The target is the SMP-LTD domain-containing protein from Hamiltosporidium.

Target sequence: MKITEYTTGYLIPIKISIPLFSFETKFVYNIKSSLNLETFIDILLVEFKSSITRRTIKESSLKNVKELLKYQISHQIHYFNSLINNPRIRDTSYDVPLIISIEKESISIKENIVLPSFINYEIEIFCNDFCIENNVSTEFSGEMSFSLREQIMCFFANISQEMSENTSNVS

Starting nanobody, numbered sequentially along the chain: QVQLVESGGGLVQAEGSLRLSCLVSGDRFSRSLLGWYRQAPGKQREFVARISSGGETGYADSVRGRFTISKDNSKKTLYLQMGSLQPEDTAVYYCRLVSHRNYWGQGTQVTVSS

Backbone model:
Amino acid sequence: MKITEYTTGYLIPIKISIPLFSFETKFVYNIKSSLNLETFIDILLVEFKSSITRRTIKESSLKNVKELLKYQISHQIHYFNSLINNPRIRDTSYDVPLIISIEKESISIKENIVLPSFINYEIEIFCNDFCIENNVSTEFSGEMSFSLREQIMCFFANISQEMSENTSNVS
Amino acid sequence: QVQLVESGGGLVQAEGSLRLSCLVSGDRFSRSLLGWYRQAPGKQREFVARISSGGETGYADSVRGRFTISKDNSKKTLYLQMGSLQPEDTAVYYCRLVSHRNYWGQGTQVTVSS
Repeated sequence: MKITEYTTGYLIPIKISIPLFSFETKFVYNIKSSLNLETFIDILLVEFKSSITRRTIKESSLKNVKELLKYQISHQIHYFNSLINNPRIRDTSYDVPLIISIEKESISIKENIVLPSFINYEIEIFCNDFCIENNVSTEFSGEMSFSLREQIMCFFANISQEMSENTSNVS
Repeated sequence: QVQLVESGGGLVQAEGSLRLSCLVSGDRFSRSLLGWYRQAPGKQREFVARISSGGETGYADSVRGRFTISKDNSKKTLYLQMGSLQPEDTAVYYCRLVSHRNYWGQGTQVTVSS
């Protein structure tokens, strides 16, 4: 399914954790695909069910897990959307220090790079090109793109926190 | 592998217009994030405008409404249409293809006289 051109810059890294069931997962979510939220939840429920070792789970517990997934996803969507739409982040190009790290079997690549913060719109294309240029299987581009998106969001969060701390700090 | 060549700079009077071009070699033009930056004497290089592979644009506050970034995939050329130019726009303008290999042009001088 083709994603519209102006939605590519709205991909955010989502992390899910349900410690009671030792369930953790992560994925990239398109903020503008609100119609797809229920689809993501259903996919996560299938992944959750396959990750537990018990034969059965109560319907009430499964319903509670579904509500927790919806809550965690919605909370992160709101948080990341507020960061991306902050004028100081949206309208300013920052040089973001990033680490590319691929550590699999016979492959070990670690590179420190600096990219403009607006690369956020094209991270998946960047990662695919990086894999091709370095003779690495493009199956790793997904992990790389998630990692780079996390690093960029952390950079944005630190900028936002620094501004708040500078305003509220008593020195 | 990738080379970028700016052109179209020059001397122009305030309130004038100028169109910069950037010819990009190689196969990556249409799928790459492209941008214009500028550097005035004694200042750091600053962001001016960007255009995504899909055509989404963004601008620095100082140029929004006066400058327009565009591209022509068939000619592998990036453009910056600059209008309502002011002396503060005087700088060397650089085009960039965003990559981990840092592809920059050599720059073209724009000078706006008062």

All structures and outcomes here are computed predictions, not binding measurements.

## Trial 1

G54E/E56L/V98M gives a large predicted loss, so the starting design stays. In that design, binder G54 and E56 lightly brush the target, while binder V98 rests against target P116. The variant cannot be placed reliably, which leaves no new contacts to show which substitution is responsible.

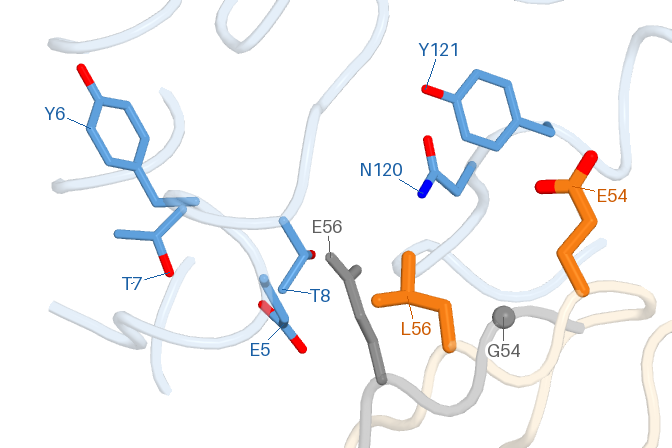
Binder E56L/G54E near target Y6, T7 and Y121, with old side chains in gray, new ones in orange and target residues in blue. The close-ups each come from a single predicted structure, whose polar contacts are dashed; some don't hold up in repeat predictions, and the text doesn't count them.

## Trial 2

R50K/S52H/V98I/S99N is computed to be favorable and becomes the best design so far. In CDR2, K50 keeps arginine's contact with target F118 but hydrogen-bonds to target Y6 instead of Y121. The larger H52 reaches target Y6 and adds a hydrogen bond to target E122. In CDR3, I98 extends its nonpolar contact from target P116 to F118, while N99 stays peripheral.

The pose also shifts: the binder's G54 backbone gains a hydrogen bond to target Y121, and binder Y37 leaves target F118. Fuller packing at binder positions 52 and 98 may help, but neither is tested alone.

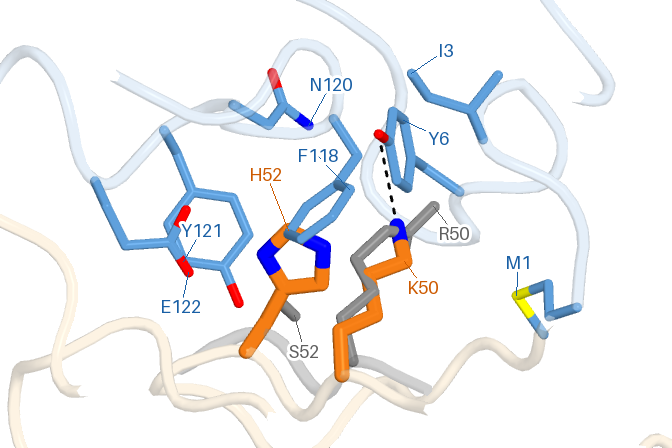
Binder R50K/S52H beside target Y6, F118, Y121 and E122.

## Trial 3

E56I/R96I/H100K is computed to be strongly unfavorable and is dropped. Beforehand, binder E56 hydrogen-bonds to the target's T7 backbone, R96 forms a salt bridge with target D95, and H100 lies against target F126 and F130. No dependable pose emerges, plausibly because isoleucine can supply neither polar interaction and lysine lacks a ring to lay against the phenylalanines.

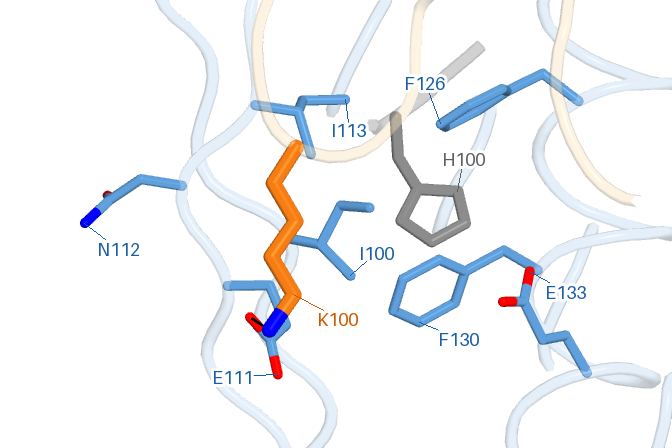
Binder H100K with target F126, F130 and E133.

## Trial 4

S53V/G54E/T57R brings a predicted gain and is carried forward. Binder V53 keeps the backbone hydrogen bond to target E122 and adds packing against target E122 and I125, a good match for a small nonpolar side chain. Binder E54 trades glycine's backbone bond to target Y121 for a hydrogen bond to target T8, though it approaches the like-charged target E122. Binder position 57 has no stable contact before or after. The added packing may outweigh the repulsion.

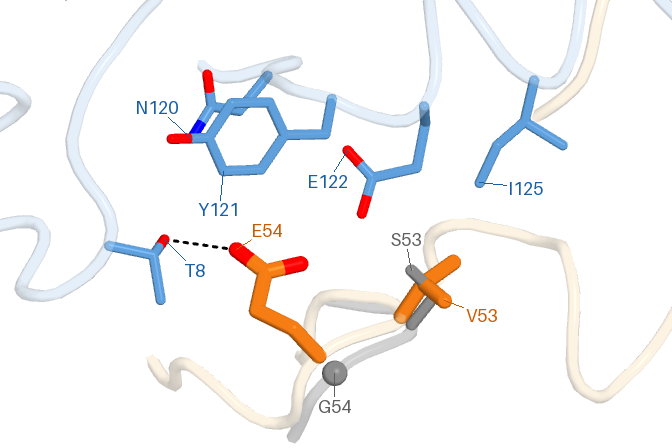
Binder S53V/G54E near target T8, Y121, E122 and I125.

## Trial 5

R31A/N102T leads to a large predicted loss and is not kept. In the best design so far, binder R31 lies against target I125 and pairs with target D129, while binder N102 hydrogen-bonds to the target's V114 backbone. The variant's placement is uncertain. Alanine has neither arginine's reach nor its charge, making the salt bridge a likely casualty, though N102T may contribute.

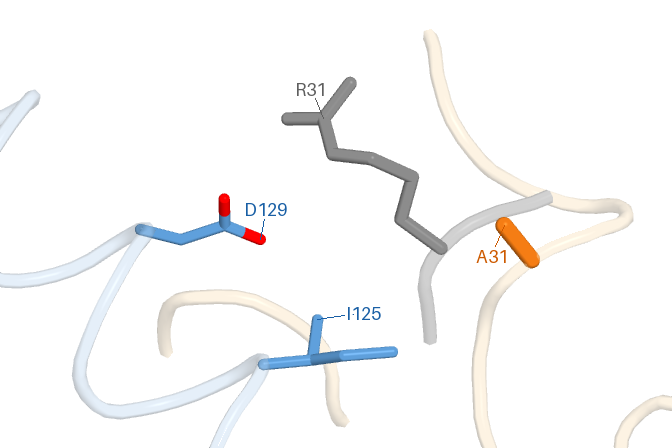
Binder R31A opposite target I125 and D129.

## Trial 6

R28D/E54Q/I98F/N102W is computed to be highly unfavorable and is set aside. Binder R28 had formed salt bridges with target D129 and E133, both of which would be expected to repel an aspartate. The new CDR3 rings might also crowd target P116 and V114, where binder I98 and N102 sat. Without a trustworthy pose, both explanations remain inferences.

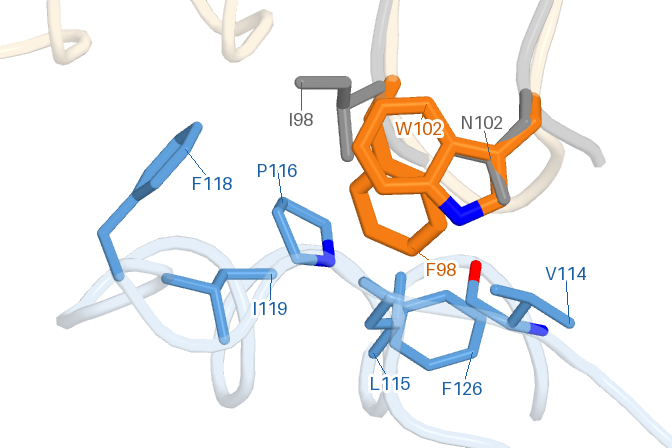
Binder I98F/N102W, overlaid on the earlier design's pose, near target V114, P116 and F118.

## Trial 7

With S32A/N102D there is a predicted gain, making this the best design so far. Binder A32 grazes target E122 just as serine did, and D102 gives up the hydrogen bond to the target's V114 backbone, so the local contacts do not explain the result. New packing appears elsewhere, with binder K50, E56 and R96 meeting target T4, E5 and P116, respectively. The benefit may be indirect.

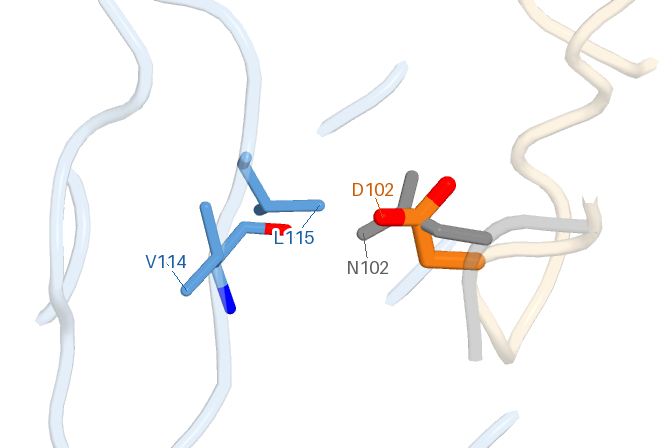
Binder N102D next to target V114 and L115.

## Trial 8

V53I/E54G/E56D is computed to be unfavorable and is not retained. Despite its size, binder I53 loses valine's contact with target I125, and G54 gives up the packing against target Y121. Binder E56 had hydrogen-bonded along the backbone of target E5, Y6 and T7, whereas D56 bonds only to T7. Aspartate may be too short to span this loop, though all the substitutions shed contacts.

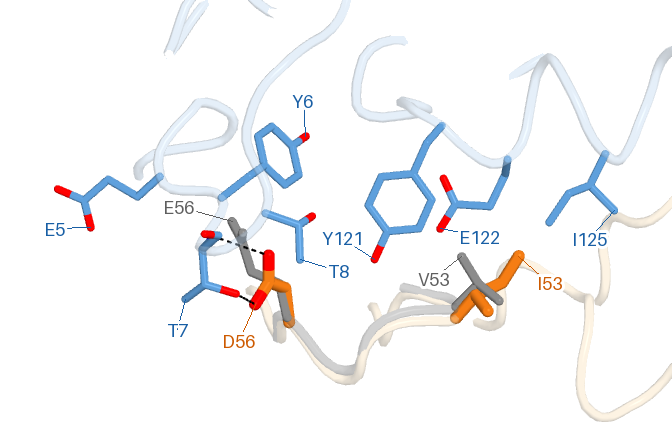
Binder E56D/V53I with target E5, Y6, T7, E122 and I125.

## Trial 9

A32N/K50Q/N99D produces a large predicted loss and is discarded. Binder A32 and N99 hardly engage the target, but K50 lies against target I3, T4 and F118 and hydrogen-bonds to T4. A shorter, neutral glutamine may fill that site poorly, although the variant has no reliable pose in which to check this.

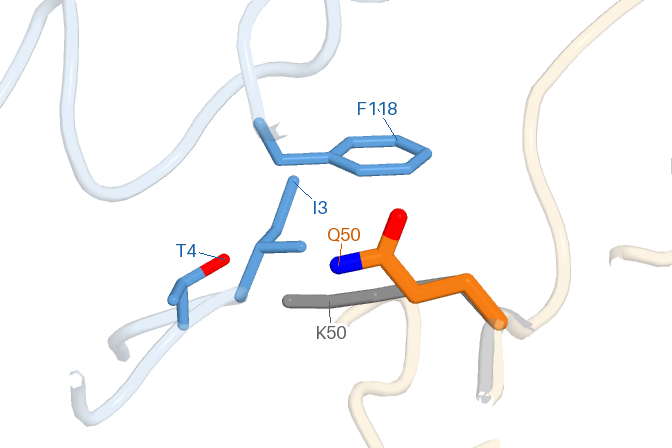
Binder K50Q, superimposed on the earlier design's pose, among target I3, T4 and F118.

## Trial 10

For L33K/V53N/N99M the predicted loss is large, and the best design so far stands. Binder L33 had nestled against target F118, I119 and E122, and V53 against target E122 and I125. The new complex is too uncertain to read, but charged or polar groups probably suit these partly hydrophobic sites less well.

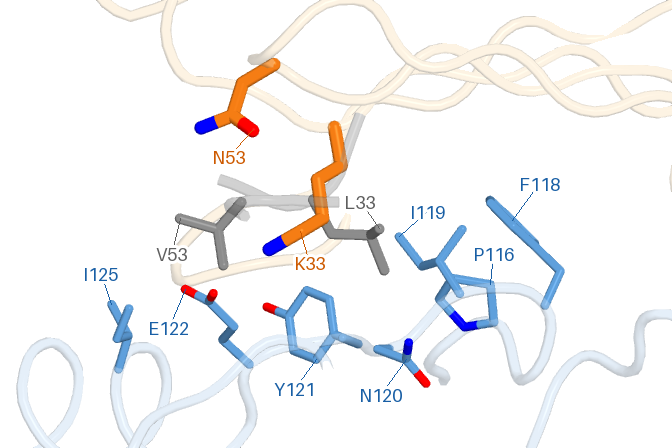
Binder L33K/V53N facing target F118, I119, E122 and I125.

## Trial 11

K50R/E54R/R96N/D102P is computed to be strongly unfavorable and is dropped. Binder R96 had paired with target D95 and leaned on target P116, and a short, neutral asparagine cannot keep that salt bridge. Arginines also replace binder K50, by target T4, and binder E54, by target Y121. The variant finds no convincing placement, and these effects cannot be separated.

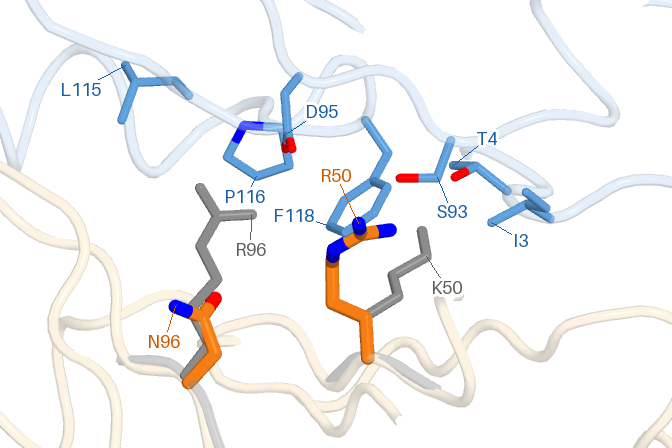
Binder K50R/R96N, laid over the earlier design's pose, near target T4, D95, P116 and F118.

## Trial 12

R57Y/N99H results in a large predicted loss and is not adopted. Binder R57 only skims target I3, as binder N99 does target F126, yet the variant cannot be positioned with confidence. The contacts do not account for this outcome.

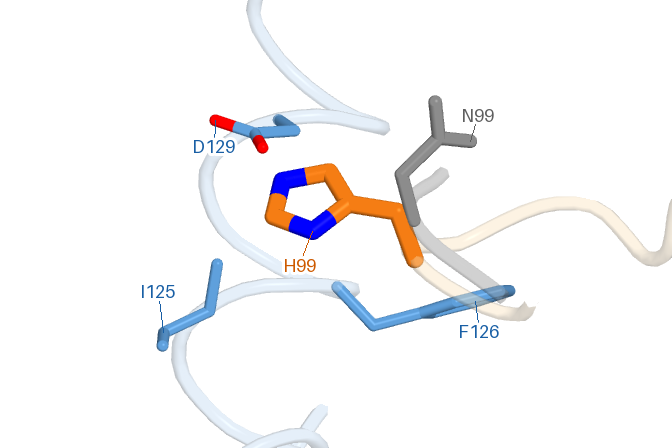
Binder N99H, overlaid on the earlier design's pose, by target I125, F126 and D129.

## Trial 13

K50R/V53T/I98V gives a predicted loss and is left behind. Binder R50 retains target F118 but loses lysine's contacts with target I3 and T4. The smaller V98 retains target P116 but no longer reaches target L115 or F126. Binder T53 keeps its packing and adds a hydrogen bond to target E122, while binder E56 lets go of the target's E5 and Y6 backbone and gains a bond to T8. Reduced contact with the target's N-terminal loop and around CDR3 may outweigh the new bonds.

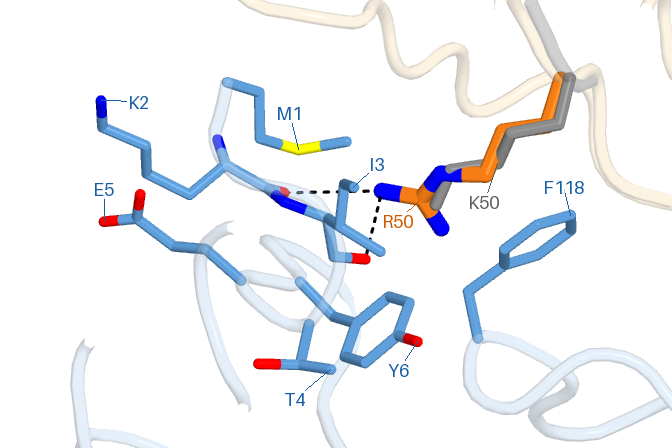
Binder K50R beside target I3, T4, Y6 and F118.

## Trial 14

R28K/R31Q/G58D is computed to be very unfavorable and is not kept. Binder R28 and R31 had both paired with target D129, and R28 with target E133 as well. Lysine keeps the charge but offers fewer hydrogen bonds, and glutamine is neutral, so the hold on this acidic patch probably suffers. The pose is unresolved, and the aspartate added near target I3 could also matter.

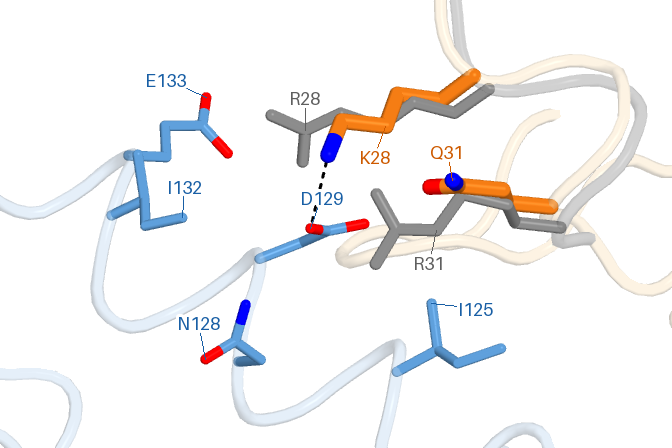
Binder R28K/R31Q opposite target I125, D129 and E133.

## Trial 15

L33R/K50V/E56H brings a large predicted loss and is rejected. Binder R33 gains a salt bridge with target E122 but loses leucine's contact with target F118. Binder V50 still meets target F118 but not I3 or T4, and H56 makes no lasting contact where glutamate had bonded along target E5 to T7. The new salt bridge apparently cannot make up for releasing so much of the N-terminal loop.

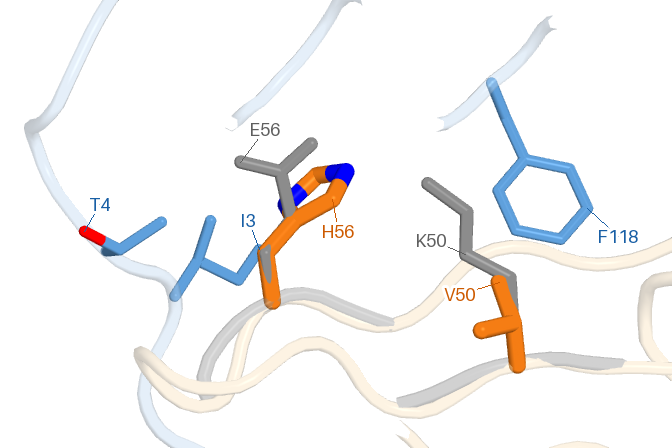
Binder E56H/K50V, with the old binder overlaid on the new pose, near target I3, T4 and F118.

## Trial 16

E54T/R101M is computed to be highly unfavorable, leaving the best design so far unchanged. Binder E54 had rested on target Y121, close to the like-charged target E122, while binder R101 only brushed target F126. Threonine should relieve the repulsion, yet no reliable pose results. The old contacts offer no clear explanation.

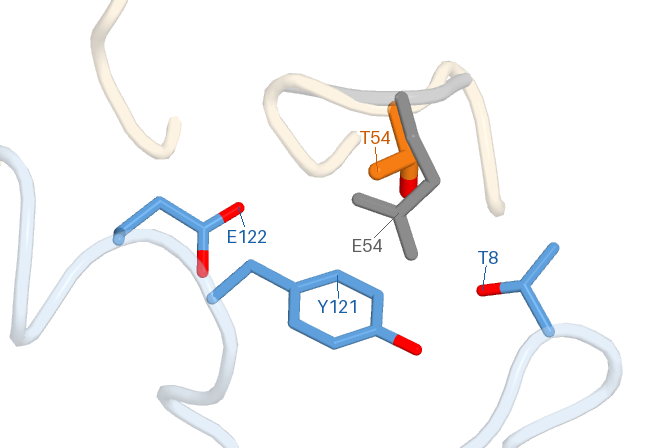
Binder E54T, superimposed on the earlier design's pose, with target T8, Y121 and E122.

## Trial 17

R31G/G58L yields a large predicted loss and is set aside. Glycine removes the binder side chain that met target I125 and paired with target D129, while leucine adds bulk near target I3. The variant's placement is uncertain, but the outcome agrees with the earlier trials that remove R31.

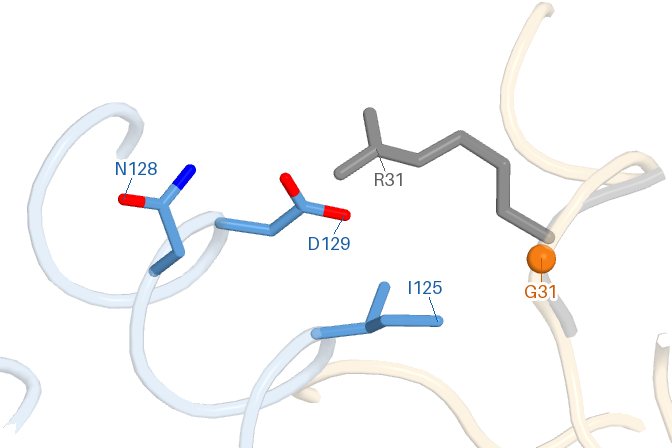
Binder R31G, laid over the earlier design's pose, by target I125, N128 and D129.

## Trial 18

R31L/K50T/V53K is computed to be strongly unfavorable and is not carried forward. Binder L31 cannot form arginine's salt bridge with target D129, T50 is probably too short to span target T4 and F118, and K53 puts a charge where valine met target I125. With no dependable pose, any of these could be responsible.

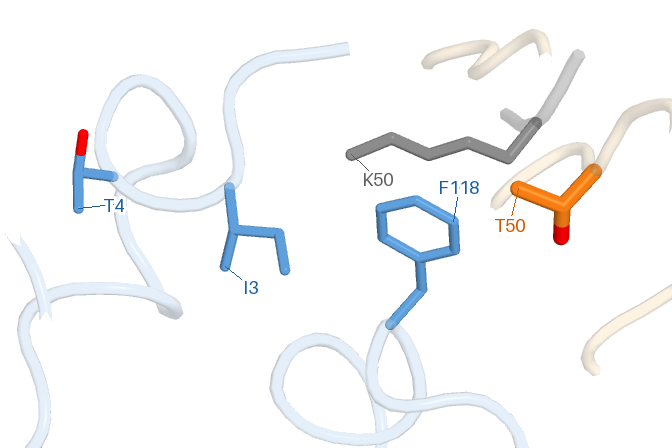
Binder K50T among target I3, T4 and F118.

## What the predictions favor

The best design overall comes from trial 7 and combines S32A/R50K/S52H/S53V/G54E/T57R/V98I/S99N/N102D. It shows a large predicted gain over the start, and its interface is modelled with confidence.

Final sequence: QVQLVESGGGLVQAEGSLRLSCLVSGDRFSRALLGWYRQAPGKQREFVAKIHVEGERGYADSVRGRFTISKDNSKKTLYLQMGSLQPEDTAVYYCRLINHRDYWGQGTQVTVSS

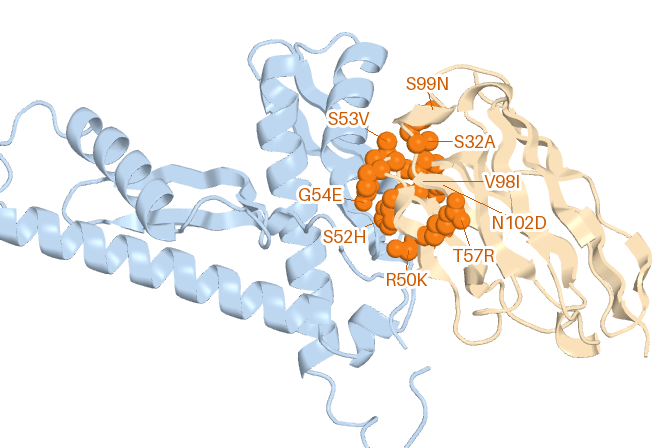
The whole final complex, with the target in pale blue, the binder in pale orange and side chains that differ from the start as orange spheres.

Every trial changes several residues, so preferences at single positions are inferred. Along the target's helix, the predictions favor arginines at binder positions 28 and 31 to pair with the acidic patch of target D129 and E133. They also favor a hydrogen-bonding H52 at target E122 and a compact, nonpolar V53 against target I125.

The target's hydrophobic stretch from L115 to I119 suits the binder's aliphatic L33 and I98 and aromatic F47, with binder R96 alongside to pair with target D95. The target's N-terminal loop suits long polar side chains: binder K50 reaching target T4, and binder E56 bonding along the backbone of target E5 to T7.

The predictions argue against removing the salt-bridging arginines, shortening binder residues 50 or 56, and putting a positive charge at 33 or 53. Even lightly engaged binder positions such as 57 and 99 cannot be assumed to tolerate substitution.